# Reviewing a two-helix minibinder against an Actinoplanes Rieske-domain protein

The target is a Rieske domain-containing protein from Actinoplanes, and the sequence used here may be one domain of it. Rieske domains typically hold an iron-sulfur cluster.

Target sequence: MSGPDPVADAARAVRSQLDRLLPADQAAAAATELDAVLRRTDRGEATGPDLLAVLRRREPTRVAALSLLRGERAAAYRPLLGAALDVGGRYVCPRISCPETGDRLDDSEPVPRCPVHGVTMLRA

The binder is a minibinder of 63 residues.

Starting design: SAGERKRIQETYTKGWIPLSERLSELKAERRRDGASEEVNRKIAEVDDMMERLLASFKRAEAQ

The predicted pose of the binder on its target:
Amino acid sequence: MSGPDPVADAARAVRSQLDRLLPADQAAAAATELDAVLRRTDRGEATGPDLLAVLRRREPTRVAALSLLRGERAAAYRPLLGAALDVGGRYVCPRISCPETGDRLDDSEPVPRCPVHGVTMLRA
Amino acid sequence: SAGERKRIQETYTKGWIPLSERLSELKAERRRDGASEEVNRKIAEVDDMMERLLASFKRAEAQ
Repeated sequence: MSGPDPVADAARAVRSQLDRLLPADQAAAAATELDAVLRRTDRGEATGPDLLAVLRRREPTRVAALSLLRGERAAAYRPLLGAALDVGGRYVCPRISCPETGDRLDDSEPVPRCPVHGVTMLRA
Repeated sequence: SAGERKRIQETYTKGWIPLSERLSELKAERRRDGASEEVNRKIAEVDDMMERLLASFKRAEAQ
């Protein structure tokens, strides 16, 4: 999981999963913001704090980044990295700090809704 | 230097993690117990601390 720049590694992992973490419009905005900072990272700039600032703007990306930096998600969600090609996998509530999760086999199933908040979940 | 900037960045990350954890704890408390002035104030305080942490890093980076 961690390389010499674990924040950049986490940001790239979150970047690859934005469509699962956020609704389409929010995912597009987050991708634009992350790509701008990651281009600076690729040039060798020390951008970790800026990456974390972008990831903090939206709760699902903040929580995902936190989980990756602590190593908690990598083992439990290894299939999600392999299933990054479609919509199947684990979903999380978009409400800040909500621990609720759901699963979706593929696009033939509806996106789960949070049982606590009643909102549509985001793919983890 | 590049080495010093990397060390400053690592220090920031070490501070970011527990603040982000605290934020998650408080928001779980709010979900469980309902929004109140007290829990909302605590959340705002942690958000402010995270903003101050970033500002401190930016000052250190700029020398």

The site is mostly helical. The target's V7, P49, L52, L66 and L69 offer greasy surface, while its D50, R56, E59, R62 and R70 place charges around it. In the starting design, helix 1 of the binder set W16 and I17 against the greasy part, with S20 and S24 hydrogen-bonded to R62, E21 paired with R70 and K27 with E59. Helix 2 brought D47 and E51 to R56, K58 to D50, and F57 to P49.

All structures here are models, and every gain, loss or neutral result is a computed estimate, not a measurement.

## Trial 1: E10->Q

The edit E10->Q, in helix 1 of the binder, is predicted to improve binding, and the variant became the parent. Neither E10 nor Q10 held a lasting contact with the target. The binder did settle differently: its Q9 gave up the target's A46 and the backbones of T47 and G48 for D5 and V7, and its T13 reached L69. That resettling may underlie the gain, but the contacts don't show how residue 10 caused it.

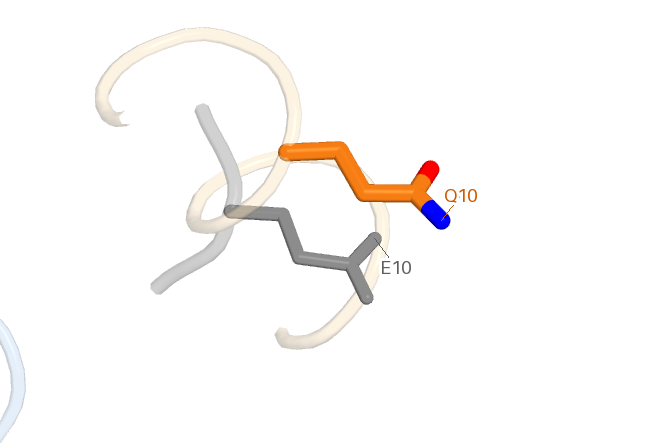
E10->Q in close-up, with the old side chain gray and the new one orange; no target residue, which would be blue, is close enough to be drawn. Each close-up shows one of several predicted models, with close polar atoms joined by dashes; the text goes by what most predictions agree on, which may be fewer bonds.

## Trial 2: F57->W

In helix 2, F57->W is computed to be favorable, and it too was carried forward as the parent. F57 already lay against the target's G48, P49 and L52, and W57 kept all three. Nearby, the binder's L54 gained contact with P49 while its E61 lost it. Tryptophan's larger aromatic surface probably covers this greasy patch more fully.

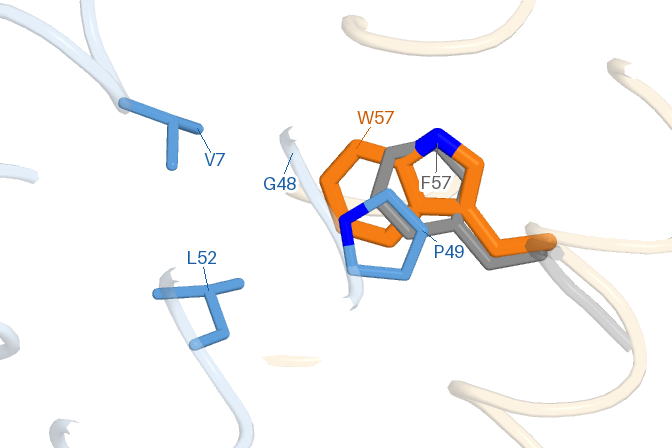
F57->W beside the target's V7, G48, P49 and L52.

## Trial 3: Q9->A

Shortening a helix 1 side chain, Q9->A, is predicted to leave binding about the same, so the parent stayed. Q9 had rested on the target's V7, and A9 was too small to keep a lasting contact. That single touch was probably worth little in the model.

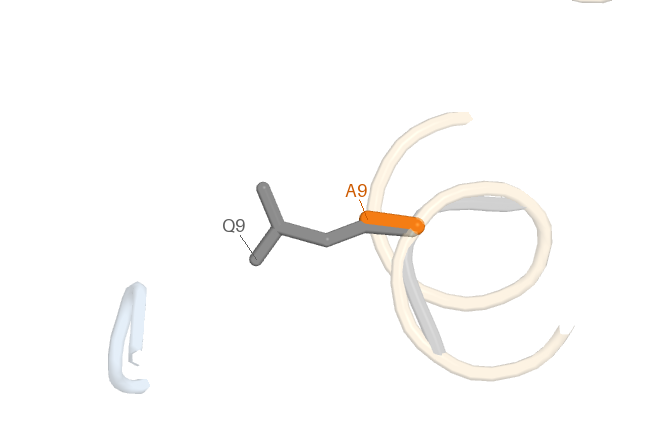
Q9->A, with the old binder laid onto the new pose; no target residue is close enough to be drawn.

## Trial 4: E51->Q

E51->Q, in helix 2, is computed to be neutral, and the parent was kept. E51 formed a salt bridge with the target's R56; uncharged Q51 only grazed it. The binder's D47 also pairs with R56 in the parent, which may be why losing one of two negative charges cost so little.

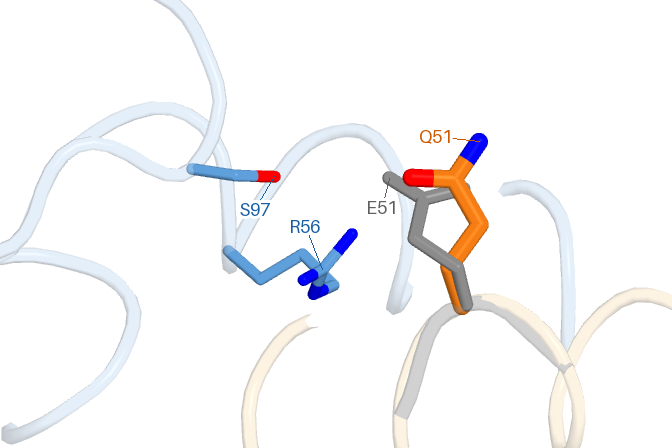
E51->Q near the target's R56 and S97, with the old binder laid onto the new pose.

## Trial 5: M50->P

Putting a proline into helix 2, M50->P, is predicted to impair binding severely, and the parent stood. Residue 50 still touched the target's R56, but the binder moved. Its Q9 and Y12 came to lie on P49, and Y12 on L52 as well, while Q9 lost V7, T13 lost L69 and L54 lost L52. Proline disrupts helices, so the likely damage is to the helix itself rather than to the contact with R56.

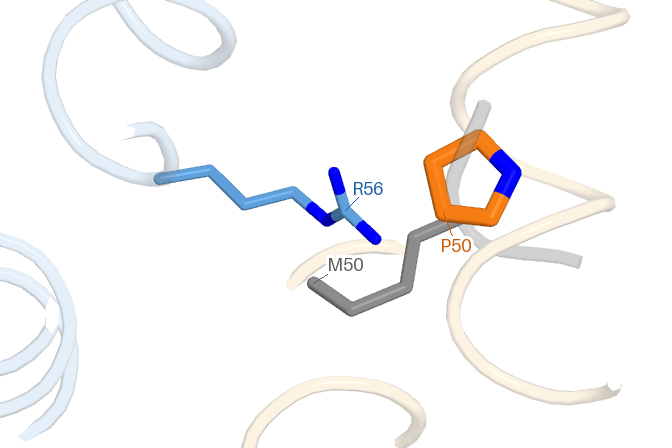
M50->P beside the target's R56.

## Trial 6: E21->I

Replacing a charged helix 1 residue with a greasy one, E21->I, is computed to make little difference, so the parent remained. E21 lay against the target's L66 and R70 and formed a salt bridge with R70. I21 kept both contacts without the charge pair. Its greasy side chain beside L66 may have made up for the lost charge.

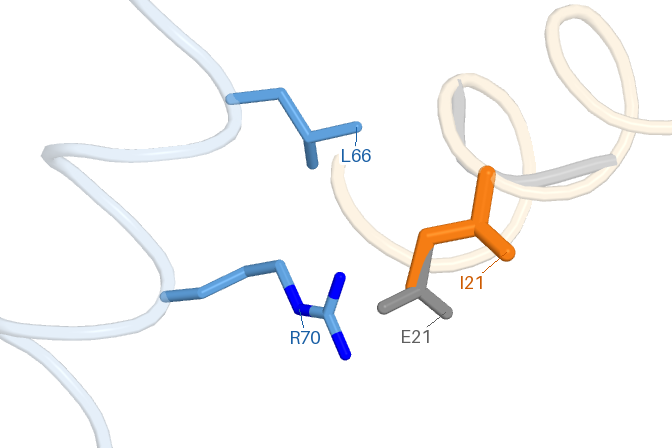
E21->I beside the target's L66 and R70, with the old binder laid onto the new pose.

## Trial 7: D47->Q

D47->Q, in helix 2, is computed to be strongly unfavorable, and the parent was retained. D47 had a salt bridge with the target's R56. The variant's placement was too uncertain for its contacts to be read, so only the loss can be reasoned about: glutamine has no charge to offer R56. E51 was still present, so the two acids do not appear interchangeable.

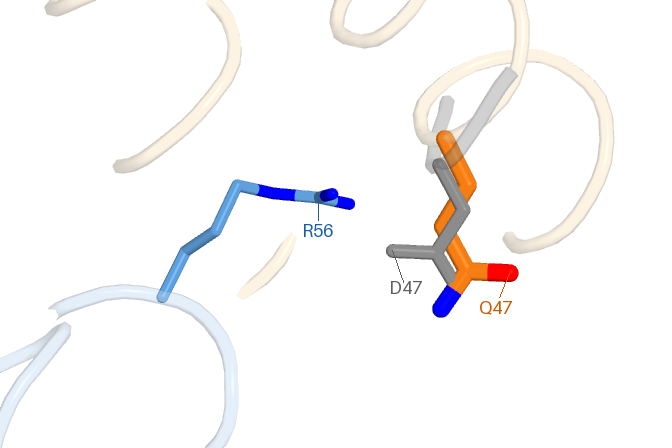
D47->Q near the target's R56, with the variant laid onto the earlier design's pose.

## Trial 8: K58->R

The edit K58->R, near the end of helix 2, is predicted to be neutral, leaving the parent in place. Both side chains lay on the target's P49 and formed a salt bridge with its D50. Keeping the positive charge and the reach probably explains the unchanged result.

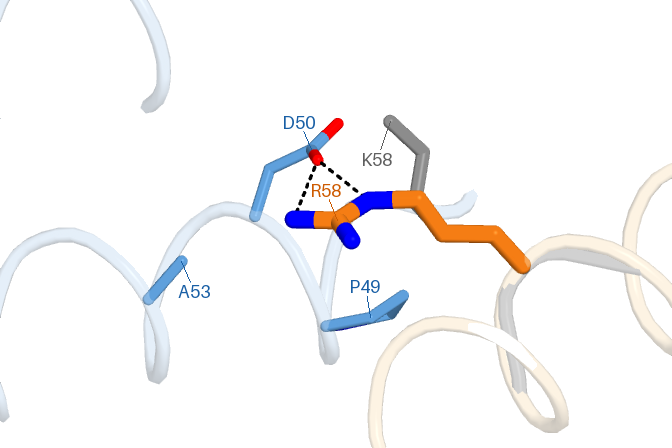
K58->R near the target's P49, D50 and A53, with the old binder laid onto the new pose.

## Trial 9: K6->V

K6->V, early in helix 1, is computed to change binding very little, and the parent was unchanged. Neither K6 nor V6 kept a lasting contact with the target, which fits a position outside the working interface.

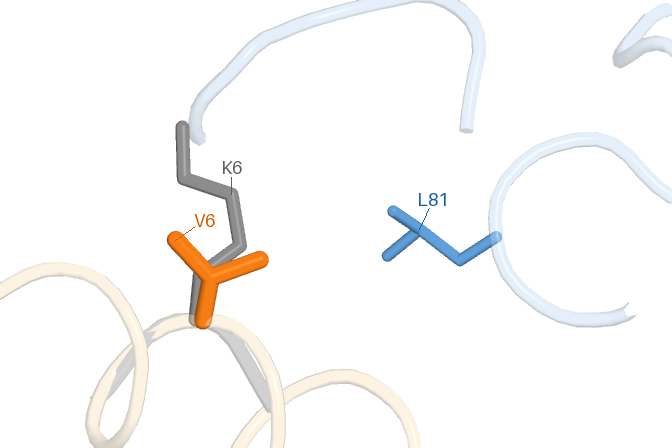
K6->V, with the target's L81 drawn and the old binder laid onto the new pose.

## Trial 10: L23->P

A proline in helix 1, L23->P, is predicted to impair binding by a large margin, so the parent held. L23 had lain against the target's R62, and P23 almost lost that contact. The binder's S20 also exchanged a hydrogen bond to R62 for simple packing. As a helix breaker, proline probably disturbed more than its own position.

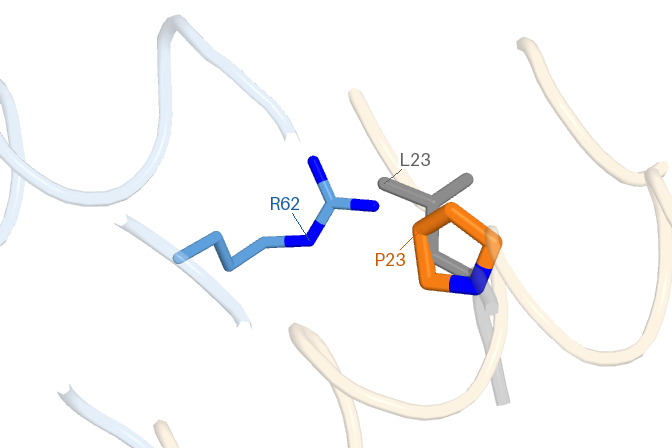
L23->P beside the target's R62, with the old binder laid onto the new pose.

## Trial 11: R5->K

One positive charge replaced another in R5->K, in helix 1; it is computed to be neutral, and the parent stayed. R5's side chain hydrogen-bonded to the backbone of the target's G44, whereas K5 held nothing lasting. The binder's Q9 also came away from V7. These contacts at the edge of the site seem to add little.

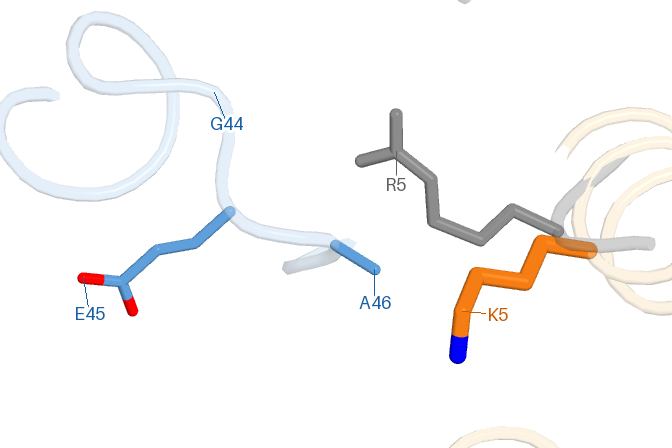
R5->K near the target's G44, E45 and A46.

## Trial 12: E61->Y

With E61->Y, near the end of helix 2, predicted binding is about the same, and the parent was not replaced. E61 touched the target's A46; Y61 touched A46 and P49. The extra aromatic contact brought no computed gain, perhaps because W57 already covers P49.

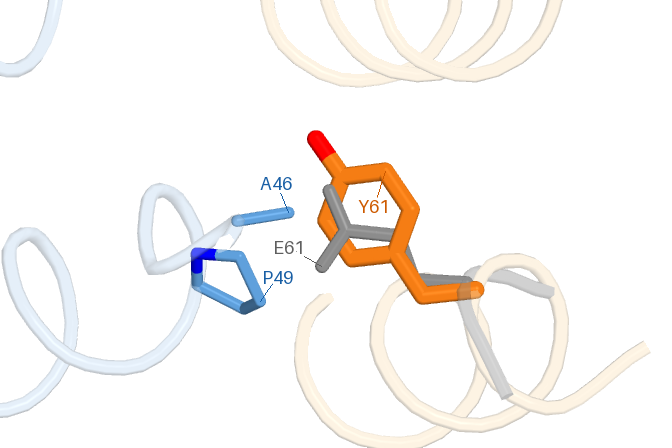
E61->Y beside the target's A46 and P49, with the old binder laid onto the new pose.

## Trial 13: E21->Y

E21->Y, in helix 1, is computed to be unfavorable, so the parent was kept. Y21 still lay on the target's L66 and R70 but lost the salt bridge with R70. Elsewhere, the binder's P18 met the target's A84 and its R52 paired with E109, without rescuing the result. E21->I lost the same salt bridge at no clear cost, so tyrosine's bulk is the likelier problem.

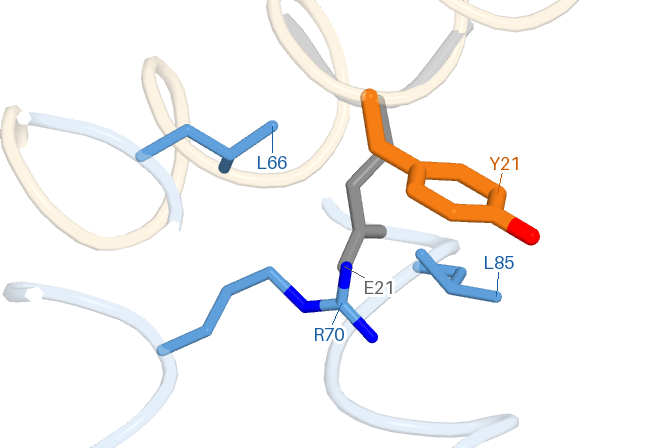
E21->Y near the target's L66, R70 and L85, with the old binder laid onto the new pose.

## Trial 14: E61->V

Another edit at the end of helix 2, E61->V, is predicted to be neutral, and the parent carried on. The binder shifted somewhat, yet V61 still touched the target's A46, as E61 had. The charge at this position appears unimportant.

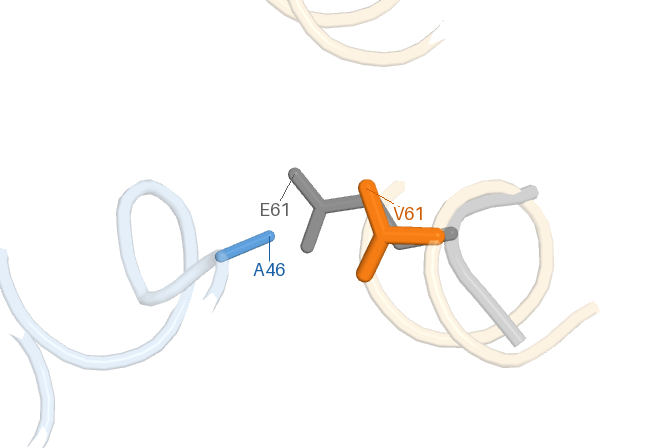
E61->V beside the target's A46, with the old binder laid onto the new pose.

## Trial 15: K58->Q

K58->Q removed a positive charge from helix 2 and is computed to leave binding about the same; the parent did not change. Q58 stayed on the target's P49 and replaced the salt bridge to D50 with a hydrogen bond. A polar side chain long enough to reach D50 may suffice here.

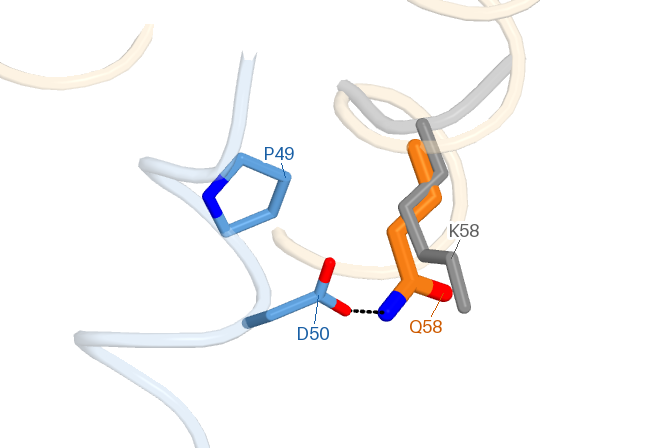
K58->Q beside the target's P49 and D50, with the old binder laid onto the new pose.

## Trial 16: K58->F

K58->F, at the same position, is predicted to impair binding greatly, and the parent remained. The binder took a different pose. F58 left P49 and D50 for the target's L52, R56, R62, A65, L66 and L69, with a hydrogen bond from its own backbone to R62. Much of that surface belongs to W16 in the parent, so a greasy ring at 58 may favor a competing arrangement.

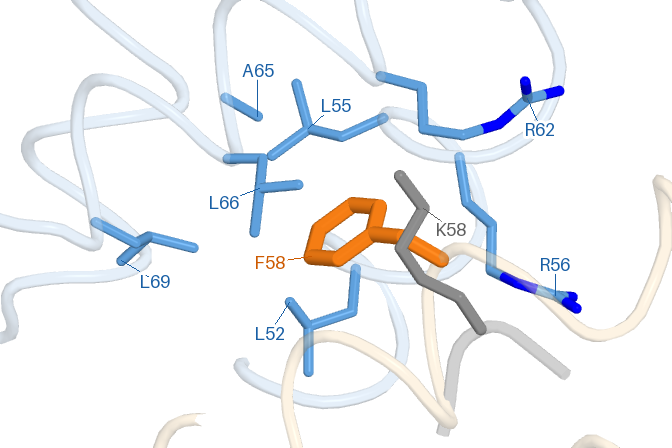
K58->F among the target's L52, L55, R56, R62, A65, L66 and L69, with the old binder laid onto the new pose.

## Trial 17: K58->N

K58->N is computed to be highly unfavorable, and the parent was retained. N58 held neither P49 nor D50 on the target. The binder also shifted, with its Q9 losing V7, T13 losing L69 and I17 losing L66. Asparagine is polar like glutamine but shorter, so it probably falls short of D50.

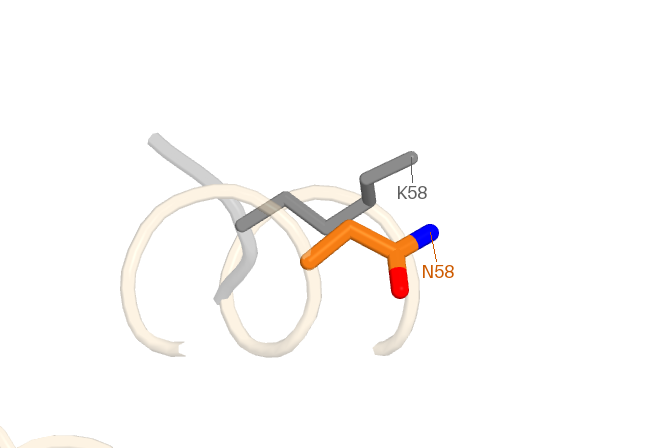
K58->N, with the old binder laid onto the new pose; no target residue is close enough to be drawn.

## Trial 18: E61->A

Cutting a helix 2 side chain back, E61->A, is predicted to have almost no effect, so the parent stood. A61 lost the touch on the target's A46 that E61 had made. That contact was probably dispensable.

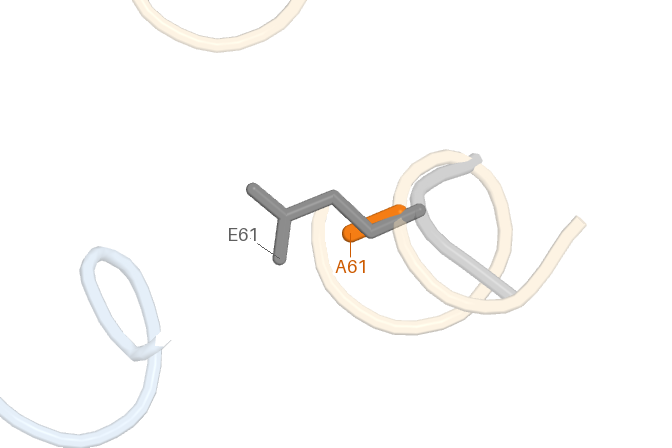
E61->A, with the old binder laid onto the new pose; no target residue is close enough to be drawn.

## Trial 19: I17->F

I17->F, in helix 1, is predicted to impair binding heavily, and the parent stayed. I17 had touched the target's L66, L69 and R70; F17 kept only L69. The binder's T13 also lost L69, and its E21 no longer lay against R70. The larger, flat ring probably fits this spot poorly.

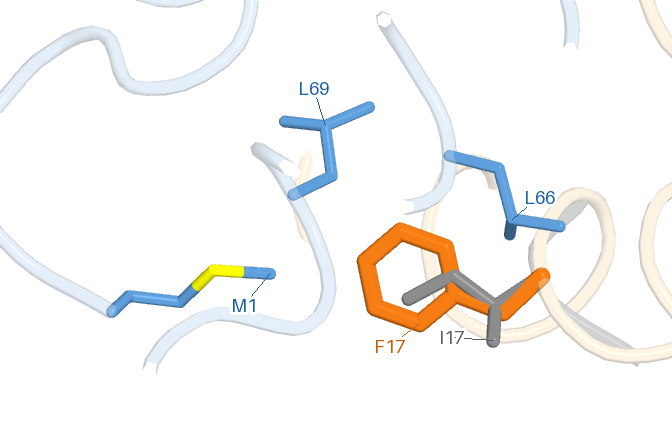
I17->F near the target's M1, L66 and L69, with the old binder laid onto the new pose.

## The final design

The best design overall is the parent from trial 2, carrying E10->Q and F57->W. It is predicted to bind better than the starting design.

Final design: SAGERKRIQQTYTKGWIPLSERLSELKAERRRDGASEEVNRKIAEVDDMMERLLASWKRAEAQ

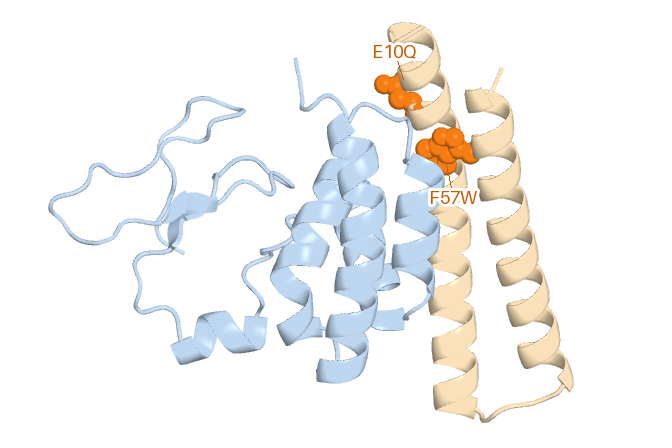
The whole final complex, with the target pale blue, the binder pale orange, and the side chains that differ from the start as orange spheres.

## What this target wants from a binder

The predictions favor a binder that covers the target's greasy helical surface and answers the charges around it. At 57, they favor a broad aromatic, with tryptophan ahead of phenylalanine over G48, P49 and L52. At 17, they favor isoleucine over phenylalanine against L66 and L69. W16 spans L52, R62, L66 and L69 in the final model; it was never varied, so its importance is inferred from contacts alone. The same holds for S20 and S24, which hydrogen-bond to R62, and for K27, which pairs with E59.

For charge, D47 opposite R56 looks worth keeping, while E51 tolerated losing its charge. Position 58 favors a long polar side chain that reaches D50: lysine, arginine and glutamine scored alike, while asparagine and phenylalanine did much worse. Position 21 accepted glutamate or isoleucine but not tyrosine.

Single changes at 5, 6, 9 and 61 made little predicted difference, which leaves those positions freer for other needs. Q10 helped without touching the target, so its benefit is best treated as an unexplained prediction. The clearest things to avoid are proline at 23 or 50, within the helices, and aromatic bulk at 17, 21 or 58.